Engineer: The target is a nuclease from Oxynema, possibly just one domain of it: MSDLSLNEIVDQLRELTRDLYWFSESDYAWEVRILPEATIAPETVRQQSQKPANAEIETVEFDPFFQRAVEEKDWYGDRERETVGRYRQLVQFLQENLHDLIVYRVGAIEVEIFVFGKTKTGEVVGLNTISVET

The starting minibinder is: SPRGNRTGKEAEDDAWYRNLRLRMARRFRARARRRPAVAGLANRYAELLERYAEAGDFHNAMQMIYALKALLR

In silico complex, binder last:
Amino acid sequence: MSDLSLNEIVDQLRELTRDLYWFSESDYAWEVRILPEATIAPETVRQQSQKPANAEIETVEFDPFFQRAVEEKDWYGDRERETVGRYRQLVQFLQENLHDLIVYRVGAIEVEIFVFGKTKTGEVVGLNTISVET
Amino acid sequence: SPRGNRTGKEAEDDAWYRNLRLRMARRFRARARRRPAVAGLANRYAELLERYAEAGDFHNAMQMIYALKALLR
């Protein structure tokens, strides 16, 4: 396993998420977040969130969060299979290059999603999107 | 129908996809109301989306979603 620098991880995350959308009631792109001096904690999520300070924060385990995104269903066509392939590559990259992976969900309806992990040198890096859930 | 006995997990997954598709149809209908020039066609696609979702035909439901996204772009 070769160790990527923070900048290399960020560059690859941007490429891996180019034109990739989180599929919910509406589609949202992913944004890369770089928090080199932060910790992985709810306070970090509060600082990154656009929601009011009293919005609920929920944690979700990394693997269950991505389960449907990496699963091929029998009714999938070519577009859906391509997206599964993209998510499998993204999930593999995150698992190989970051540790302490966790997902935060903030608020309701237009739920903010933060996927955070730590590099081997301790920097917090992650991804942010929105899941529409009415 | 080609449905055999489904596991509880498979039934849960089907319900999840059906319910998501029905909520998406509601959102598309709301967008259509703001787009009079295409509202008639958009509402017909949304109706098909609902029918496919209720029938568990998630492939064709997905085709209606793509058509609606293109129409309402």

Analyst: Every structure and binding outcome discussed here is computed rather than measured.

Engineer: Is a binder with Phe58 to His and Tyr66 to Met, both in its third helix, expected to keep, gain or lose binding?

Analyst: It is likely to lose binding. His58 still rests against target Trp75, and Met66 against target Arg79, but methionine lacks the hydroxyl that hydrogen bonds to target Glu80. Binder His59 also loses its hydrogen bond to Trp75's backbone. The starting design remains the reference.

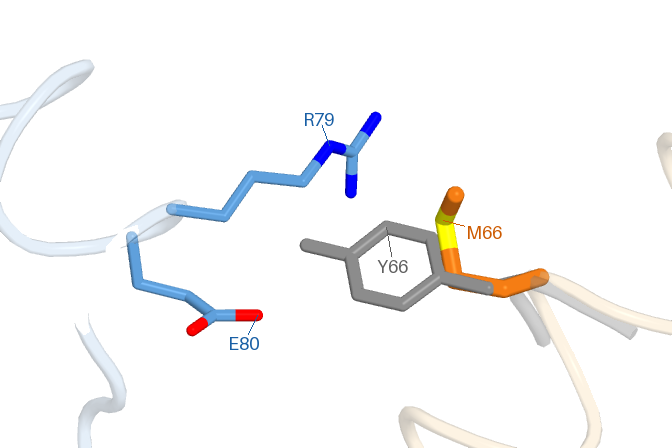
Tyr66 to Met near target Arg79 and Glu80, with the old side chain gray, the new orange and target residues blue. Each close-up shows one of several predicted models, with close polar atoms joined by dashes; some don't hold up in repeat predictions, and the text doesn't count them.

Engineer: What happens to binding with Leu20 to Ile and Arg21 to Ala, in the first helix?

Analyst: It likely goes up. Ile20 keeps leucine's contacts with target Phe23 and Glu25, dropping Ser24. Arg21 only grazed target Phe23 and Trp75, and alanine makes no lasting contact. Binder Trp16 now reaches Phe23, and binder Lys9 forms a salt bridge with target Glu71, though near the like-charged Lys73. The helix may sit better, through either mutation. This becomes the reference.

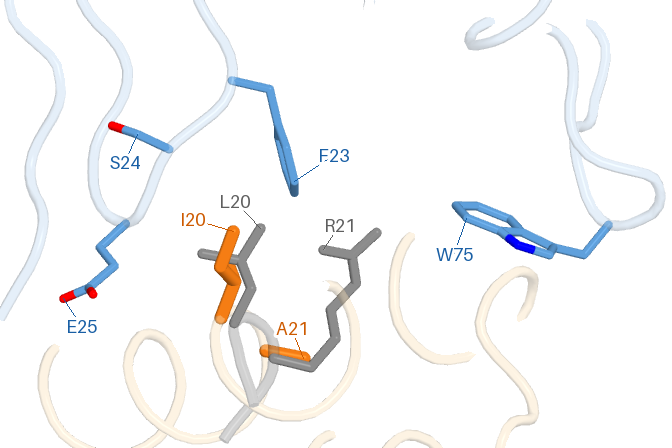
Leu20 to Ile and Arg21 to Ala, with target Phe23, Ser24, Glu25 and Trp75.

Engineer: How would Pro2 to Arg and Ala67 to Leu change engagement with the target?

Analyst: Predicted engagement is about the same, so neither is kept. Position 2, in a loop, and position 67, in the third helix, make no steady target contact before or after.

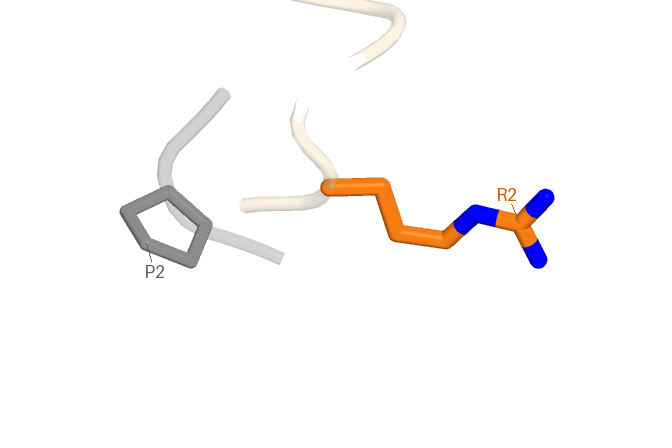
Pro2 to Arg, with the old binder overlaid on the new pose.

Engineer: Is the design with Asp13 to Glu and Tyr66 to Ile worse at binding than the reference?

Analyst: Yes, far worse in the prediction. Asp13, in the first helix, forms salt bridges with target Arg68 and Lys73, while the longer glutamate keeps only Arg68. Ile66 touches target Arg79 but cannot hydrogen bond to Glu80. Binder Lys9's salt bridge goes too. Polar contacts suffer on both helices, so blame cannot be assigned to one.

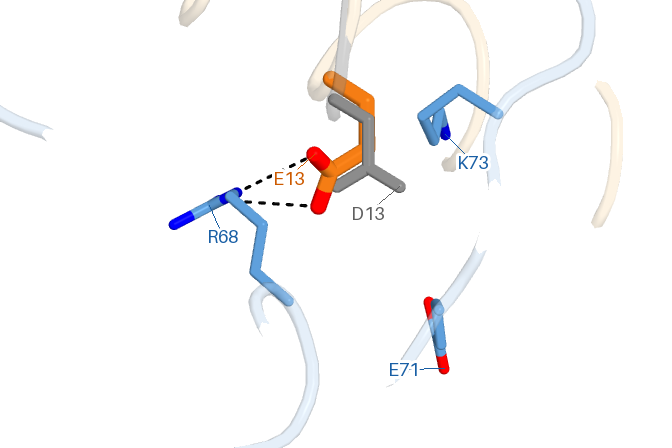
Asp13 to Glu, with target Arg68, Glu71 and Lys73.

Engineer: Should Phe58 to Ser with Tyr66 to Glu keep, gain or lose binding?

Analyst: It is likely to lose binding, and the binder adopts a different pose. Ser58 no longer touches target Trp75, and Glu66 holds neither target Arg79 nor Glu80. Removing both rings plausibly deprives the third helix of the surface that seats it.

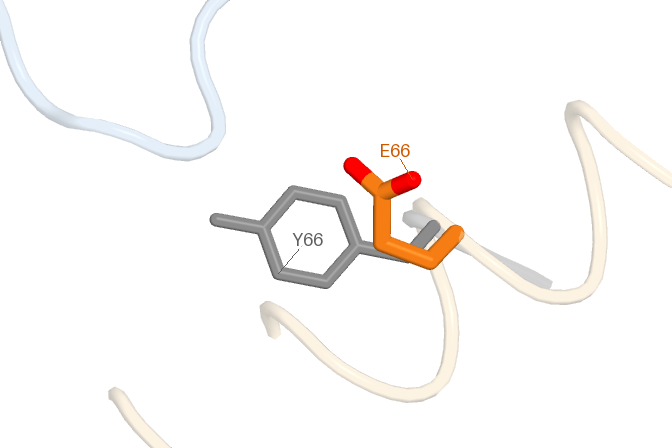
Tyr66 to Glu, with the old binder overlaid on the new pose.

Engineer: What does binding do with Phe58 to Tyr and Met62 to Val?

Analyst: It likely goes down. Tyr58 keeps the contact with target Trp75. Met62, in the third helix, spans target Phe23 and Trp75, whereas the shorter valine reaches only Trp75. Reach may matter here, though the added hydroxyl at 58 could also cost something.

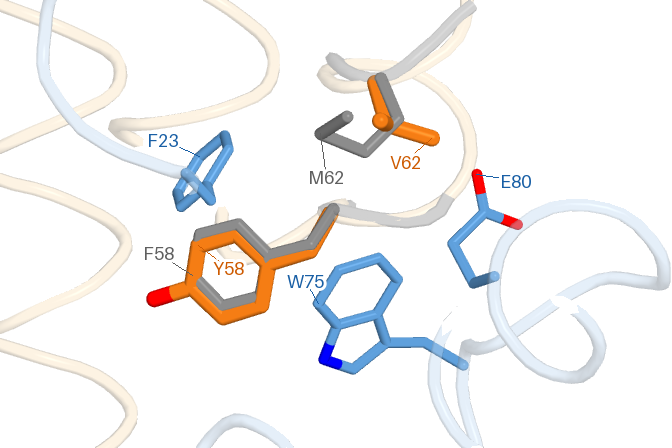
Met62 to Val and Phe58 to Tyr, with target Phe23, Trp75 and Glu80.

Engineer: How would Tyr17 to Leu and Met62 to Asn affect engagement?

Analyst: They are predicted to weaken it. Tyr17, in the first helix, touches target Phe23, Lys73 and Trp75 and hydrogen bonds to Tyr76; leucine retains only Phe23 and Trp75. Asn62 gains a hydrogen bond to target Glu80 but loses Phe23, as valine did. Binder His59's bond to Trp75's backbone also disappears. The new polar contact apparently cannot offset these losses.

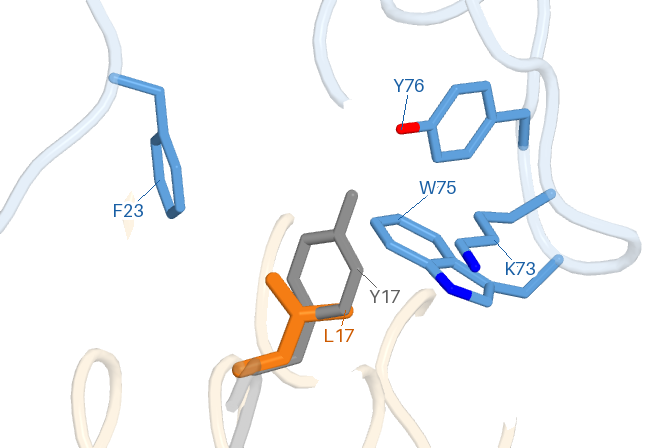
Tyr17 to Leu, with target Phe23, Lys73, Trp75 and Tyr76.

Engineer: Does Arg23 to Asp with Phe58 to Tyr bind worse than the reference?

Analyst: Yes, it is computed to be far worse. Binder Arg23, in the first helix, forms a salt bridge with target Glu25 and a hydrogen bond to Thr134's backbone. Aspartate loses both, and Glu25 may repel it. Binder Arg27 takes over those bonds, but binder Trp16 and Tyr17 leave target Phe23. Tyr58 still touches target Trp75, so I suspect the charge reversal most.

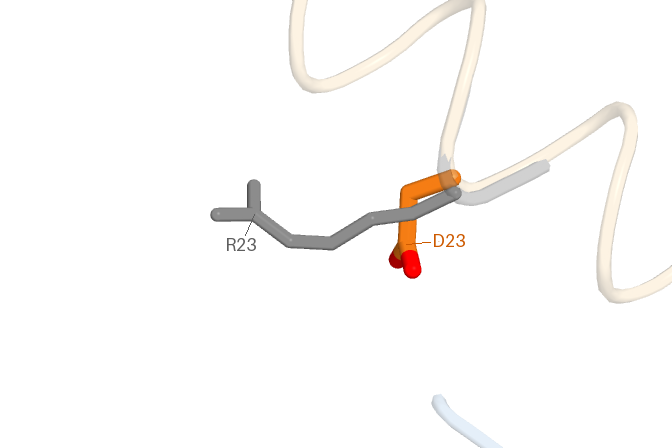
Arg23 to Asp, with the old binder overlaid on the new pose.

Engineer: Are Tyr17 to Phe and Ala21 to Met expected to keep, gain or lose binding?

Analyst: They are likely to gain binding. Phe17 gives up the hydrogen bond to target Tyr76 but keeps its ring against Phe23, Lys73 and Trp75. Met21 brushes Trp75, which alanine did not. A more hydrophobic surface may suit these aromatic target loops, though the contacts do not show which mutation helps. Both enter the reference.

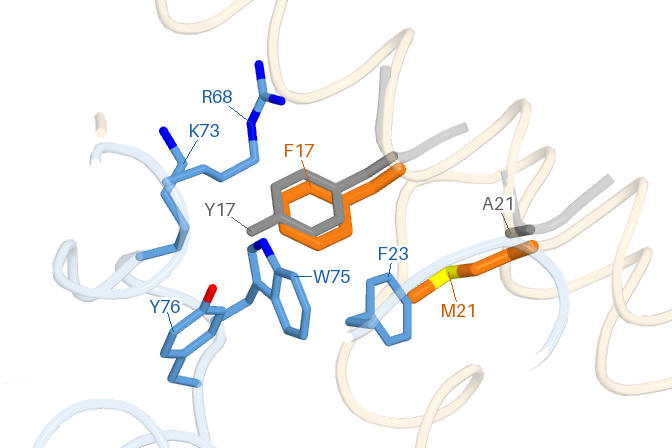
Tyr17 to Phe and Ala21 to Met, with target Phe23, Arg68, Lys73, Trp75 and Tyr76.

Engineer: What happens to binding with Phe17 to Tyr and Arg23 to Met?

Analyst: It likely falls. Tyr17 regains the bond to target Tyr76 and trades Lys73 for Arg68. Met23 still lies against target Glu25, but forms neither the salt bridge nor the hydrogen bond to Thr134. Bulk alone seems a poor substitute for arginine.

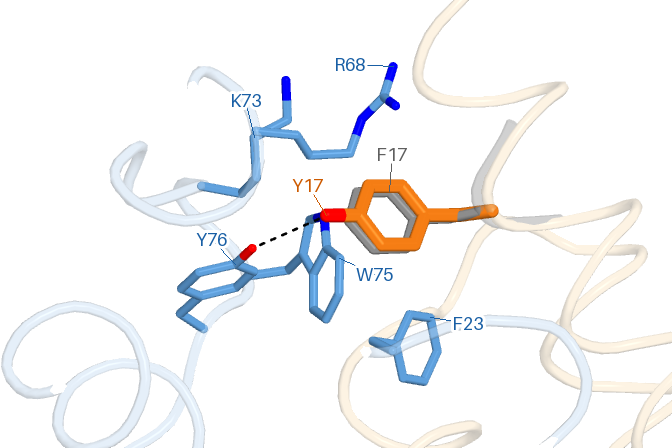
Phe17 to Tyr, with target Phe23, Arg68, Lys73, Trp75 and Tyr76.

Engineer: How would Phe17 to Tyr change engagement when paired with Lys69 to Arg?

Analyst: Modelled engagement weakens. Tyr17 keeps the ring's contacts and adds the bond to target Tyr76. Arg69, in the third helix, preserves the salt bridge to target Asp27 and also presses against it. No contact is lost, so the contacts leave this decline unexplained.

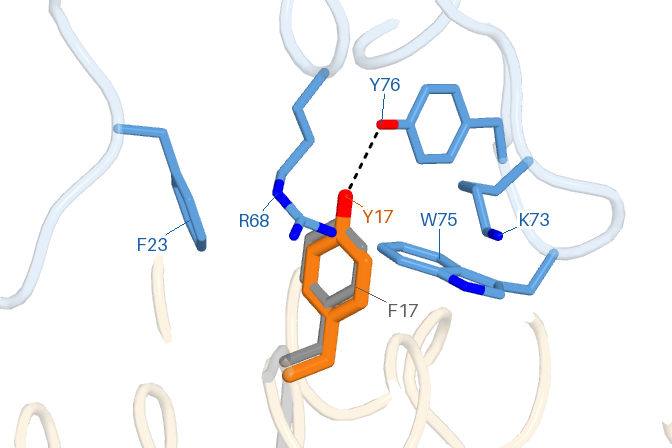
Phe17 to Tyr, with target Phe23, Arg68, Lys73, Trp75 and Tyr76.

Engineer: Is Arg33 to Ala with Asn43 to Tyr worse at binding than the reference?

Analyst: No, their predicted binding is comparable. These positions, in the first and second helices, have no persistent target contact with either side chain. The reference stands.

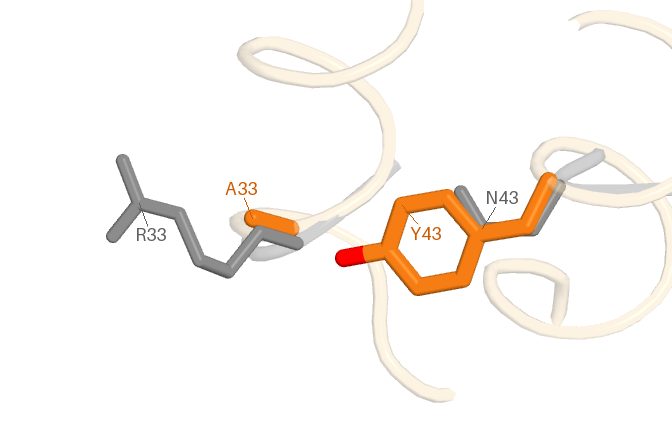
Arg33 to Ala and Asn43 to Tyr, with no target residue close enough to draw.

Engineer: Would Lys9 to Gly and Arg23 to Thr keep, gain or lose binding?

Analyst: They are likely to lose binding. Gly9, in the first helix, forfeits the salt bridge to target Glu71. Thr23 touches target Glu25 but loses that salt bridge and the hydrogen bond to Thr134. Both mutations remove a positive charge facing a target acid, and glycine may also loosen the helix.

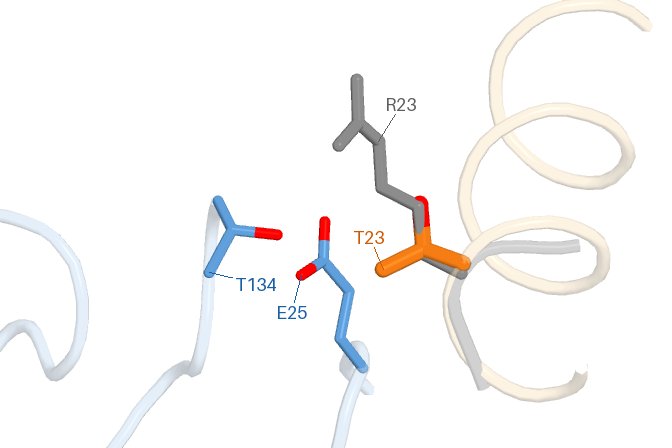
Arg23 to Thr, with target Glu25 and Thr134.

Engineer: What becomes of binding with Phe17 to Met and Tyr66 to His?

Analyst: It likely stays put, and the reference is unchanged. Met17 loses target Lys73 but still covers Phe23 and Trp75, and binder His59 gains contact with Trp75. Like tyrosine, His66 lies against target Arg79 and hydrogen bonds to Glu80, suggesting that another ring with a hydrogen bond donor can serve.

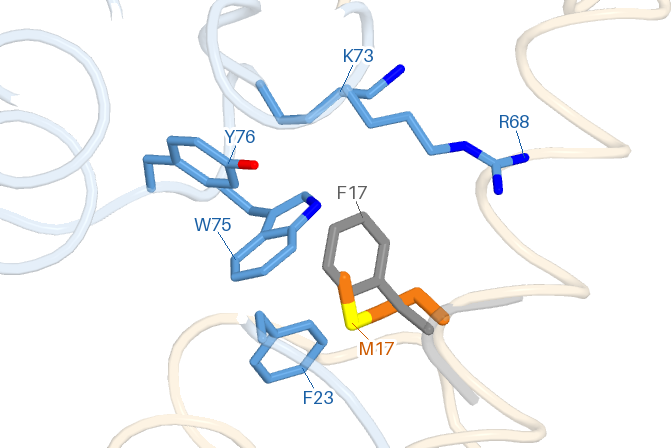
Phe17 to Met, with target Phe23, Arg68, Lys73, Trp75 and Tyr76.

Engineer: How would Trp16 to Phe and Phe17 to Tyr alter engagement?

Analyst: They leave predicted engagement about the same, and neither is adopted. The smaller Phe16 keeps target Arg68 but loses Phe23, while Tyr17 loses target Lys73 and bonds to Tyr76. New contacts, binder Ile20 with target Ser24 and binder His59 with target Trp75, may compensate. Tyrosine at 17 is therefore not always costly.

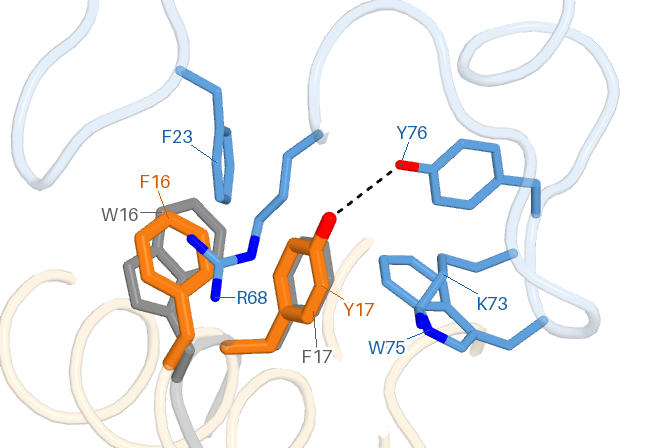
Phe17 to Tyr and Trp16 to Phe, with target Phe23, Arg68, Lys73, Trp75 and Tyr76.

Engineer: Is the design with Met21 to Trp and Tyr66 to His worse at binding than the reference?

Analyst: Yes, it is predicted to be far worse. Trp21 sits against target Trp75, which methionine only brushed. His66 keeps tyrosine's contacts and adds a hydrogen bond to target Arg79. None of that explains the drop. Since His66 was tolerated alongside Met17, the bulky Trp21 is the likelier cause, though it is not isolated.

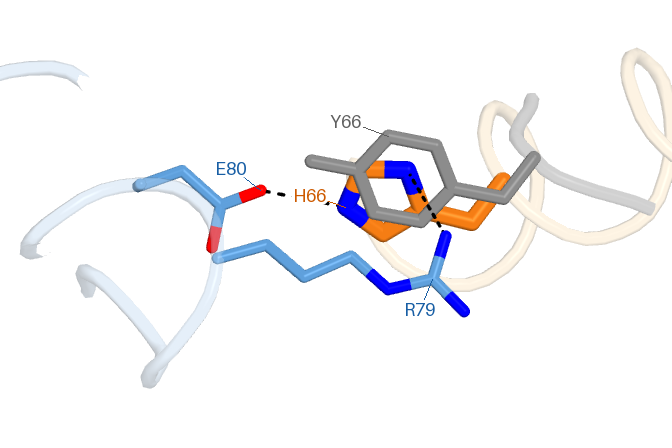
Tyr66 to His, with target Arg79 and Glu80.

Engineer: Do you expect Lys9 to Tyr and Phe58 to Asn to keep, gain or lose binding?

Analyst: They are likely to lose binding. Tyr9 drops the salt bridge to target Glu71, while Asn58 still touches target Trp75. The pose shifts: binder Asp14 gains bonds to target Lys73 and Trp75, but binder Arg23 loses its salt bridge to target Glu25, and binder Met24 and Arg27 slip off target Phe23 and Glu25, respectively.

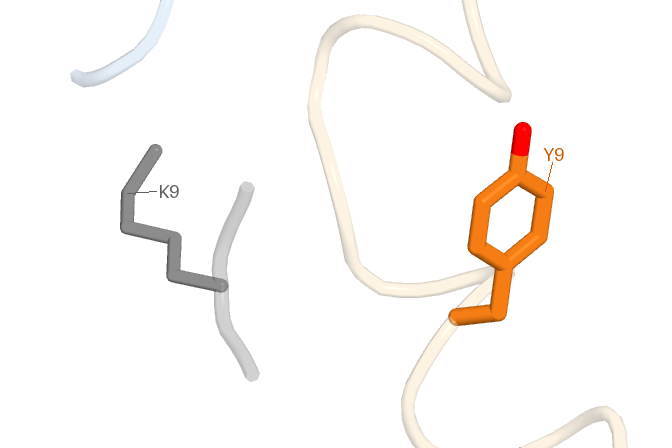
Lys9 to Tyr, with the old binder overlaid on the new pose.

Engineer: Which design is best overall?

Analyst: The reference carrying Tyr17 to Phe, Leu20 to Ile and Arg21 to Met, the last by way of alanine. It has a confidently modelled interface and is predicted to bind far better than the start: SPRGNRTGKEAEDDAWFRNIMLRMARRFRARARRRPAVAGLANRYAELLERYAEAGDFHNAMQMIYALKALLR

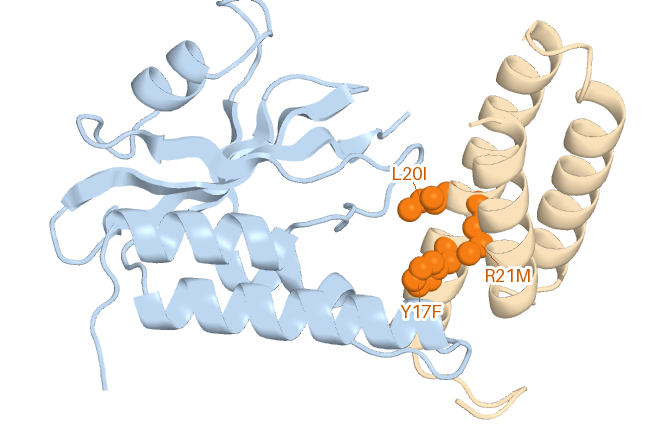
The final complex, with the target pale blue, the binder pale orange and side chains that differ from the start as orange spheres.

Engineer: What does this target want from a binder?

Analyst: The predictions favor hydrophobic cover for target Phe23 and Trp75, supplied by binder Trp16, Phe17, Ile20 and Met24 on the first helix and Phe58 and Met62 on the third. Positions 16 and 17 allow some variation, while 62 seems to need length.

Around that patch they favor matched charges: binder Lys9 to target Glu71, binder Asp13 to target Arg68 and Lys73, binder Arg23 to target Glu25, and binder Lys69 to target Asp27. Position 66 suits a ring that lies on target Arg79 and hydrogen bonds to Glu80.

They argue against removing the positive charge at binder positions 9 or 23, lengthening 13, shortening 62, putting tryptophan at 21, or replacing Phe58 with a polar residue. Because the mutations came in pairs, each of these preferences remains an inference.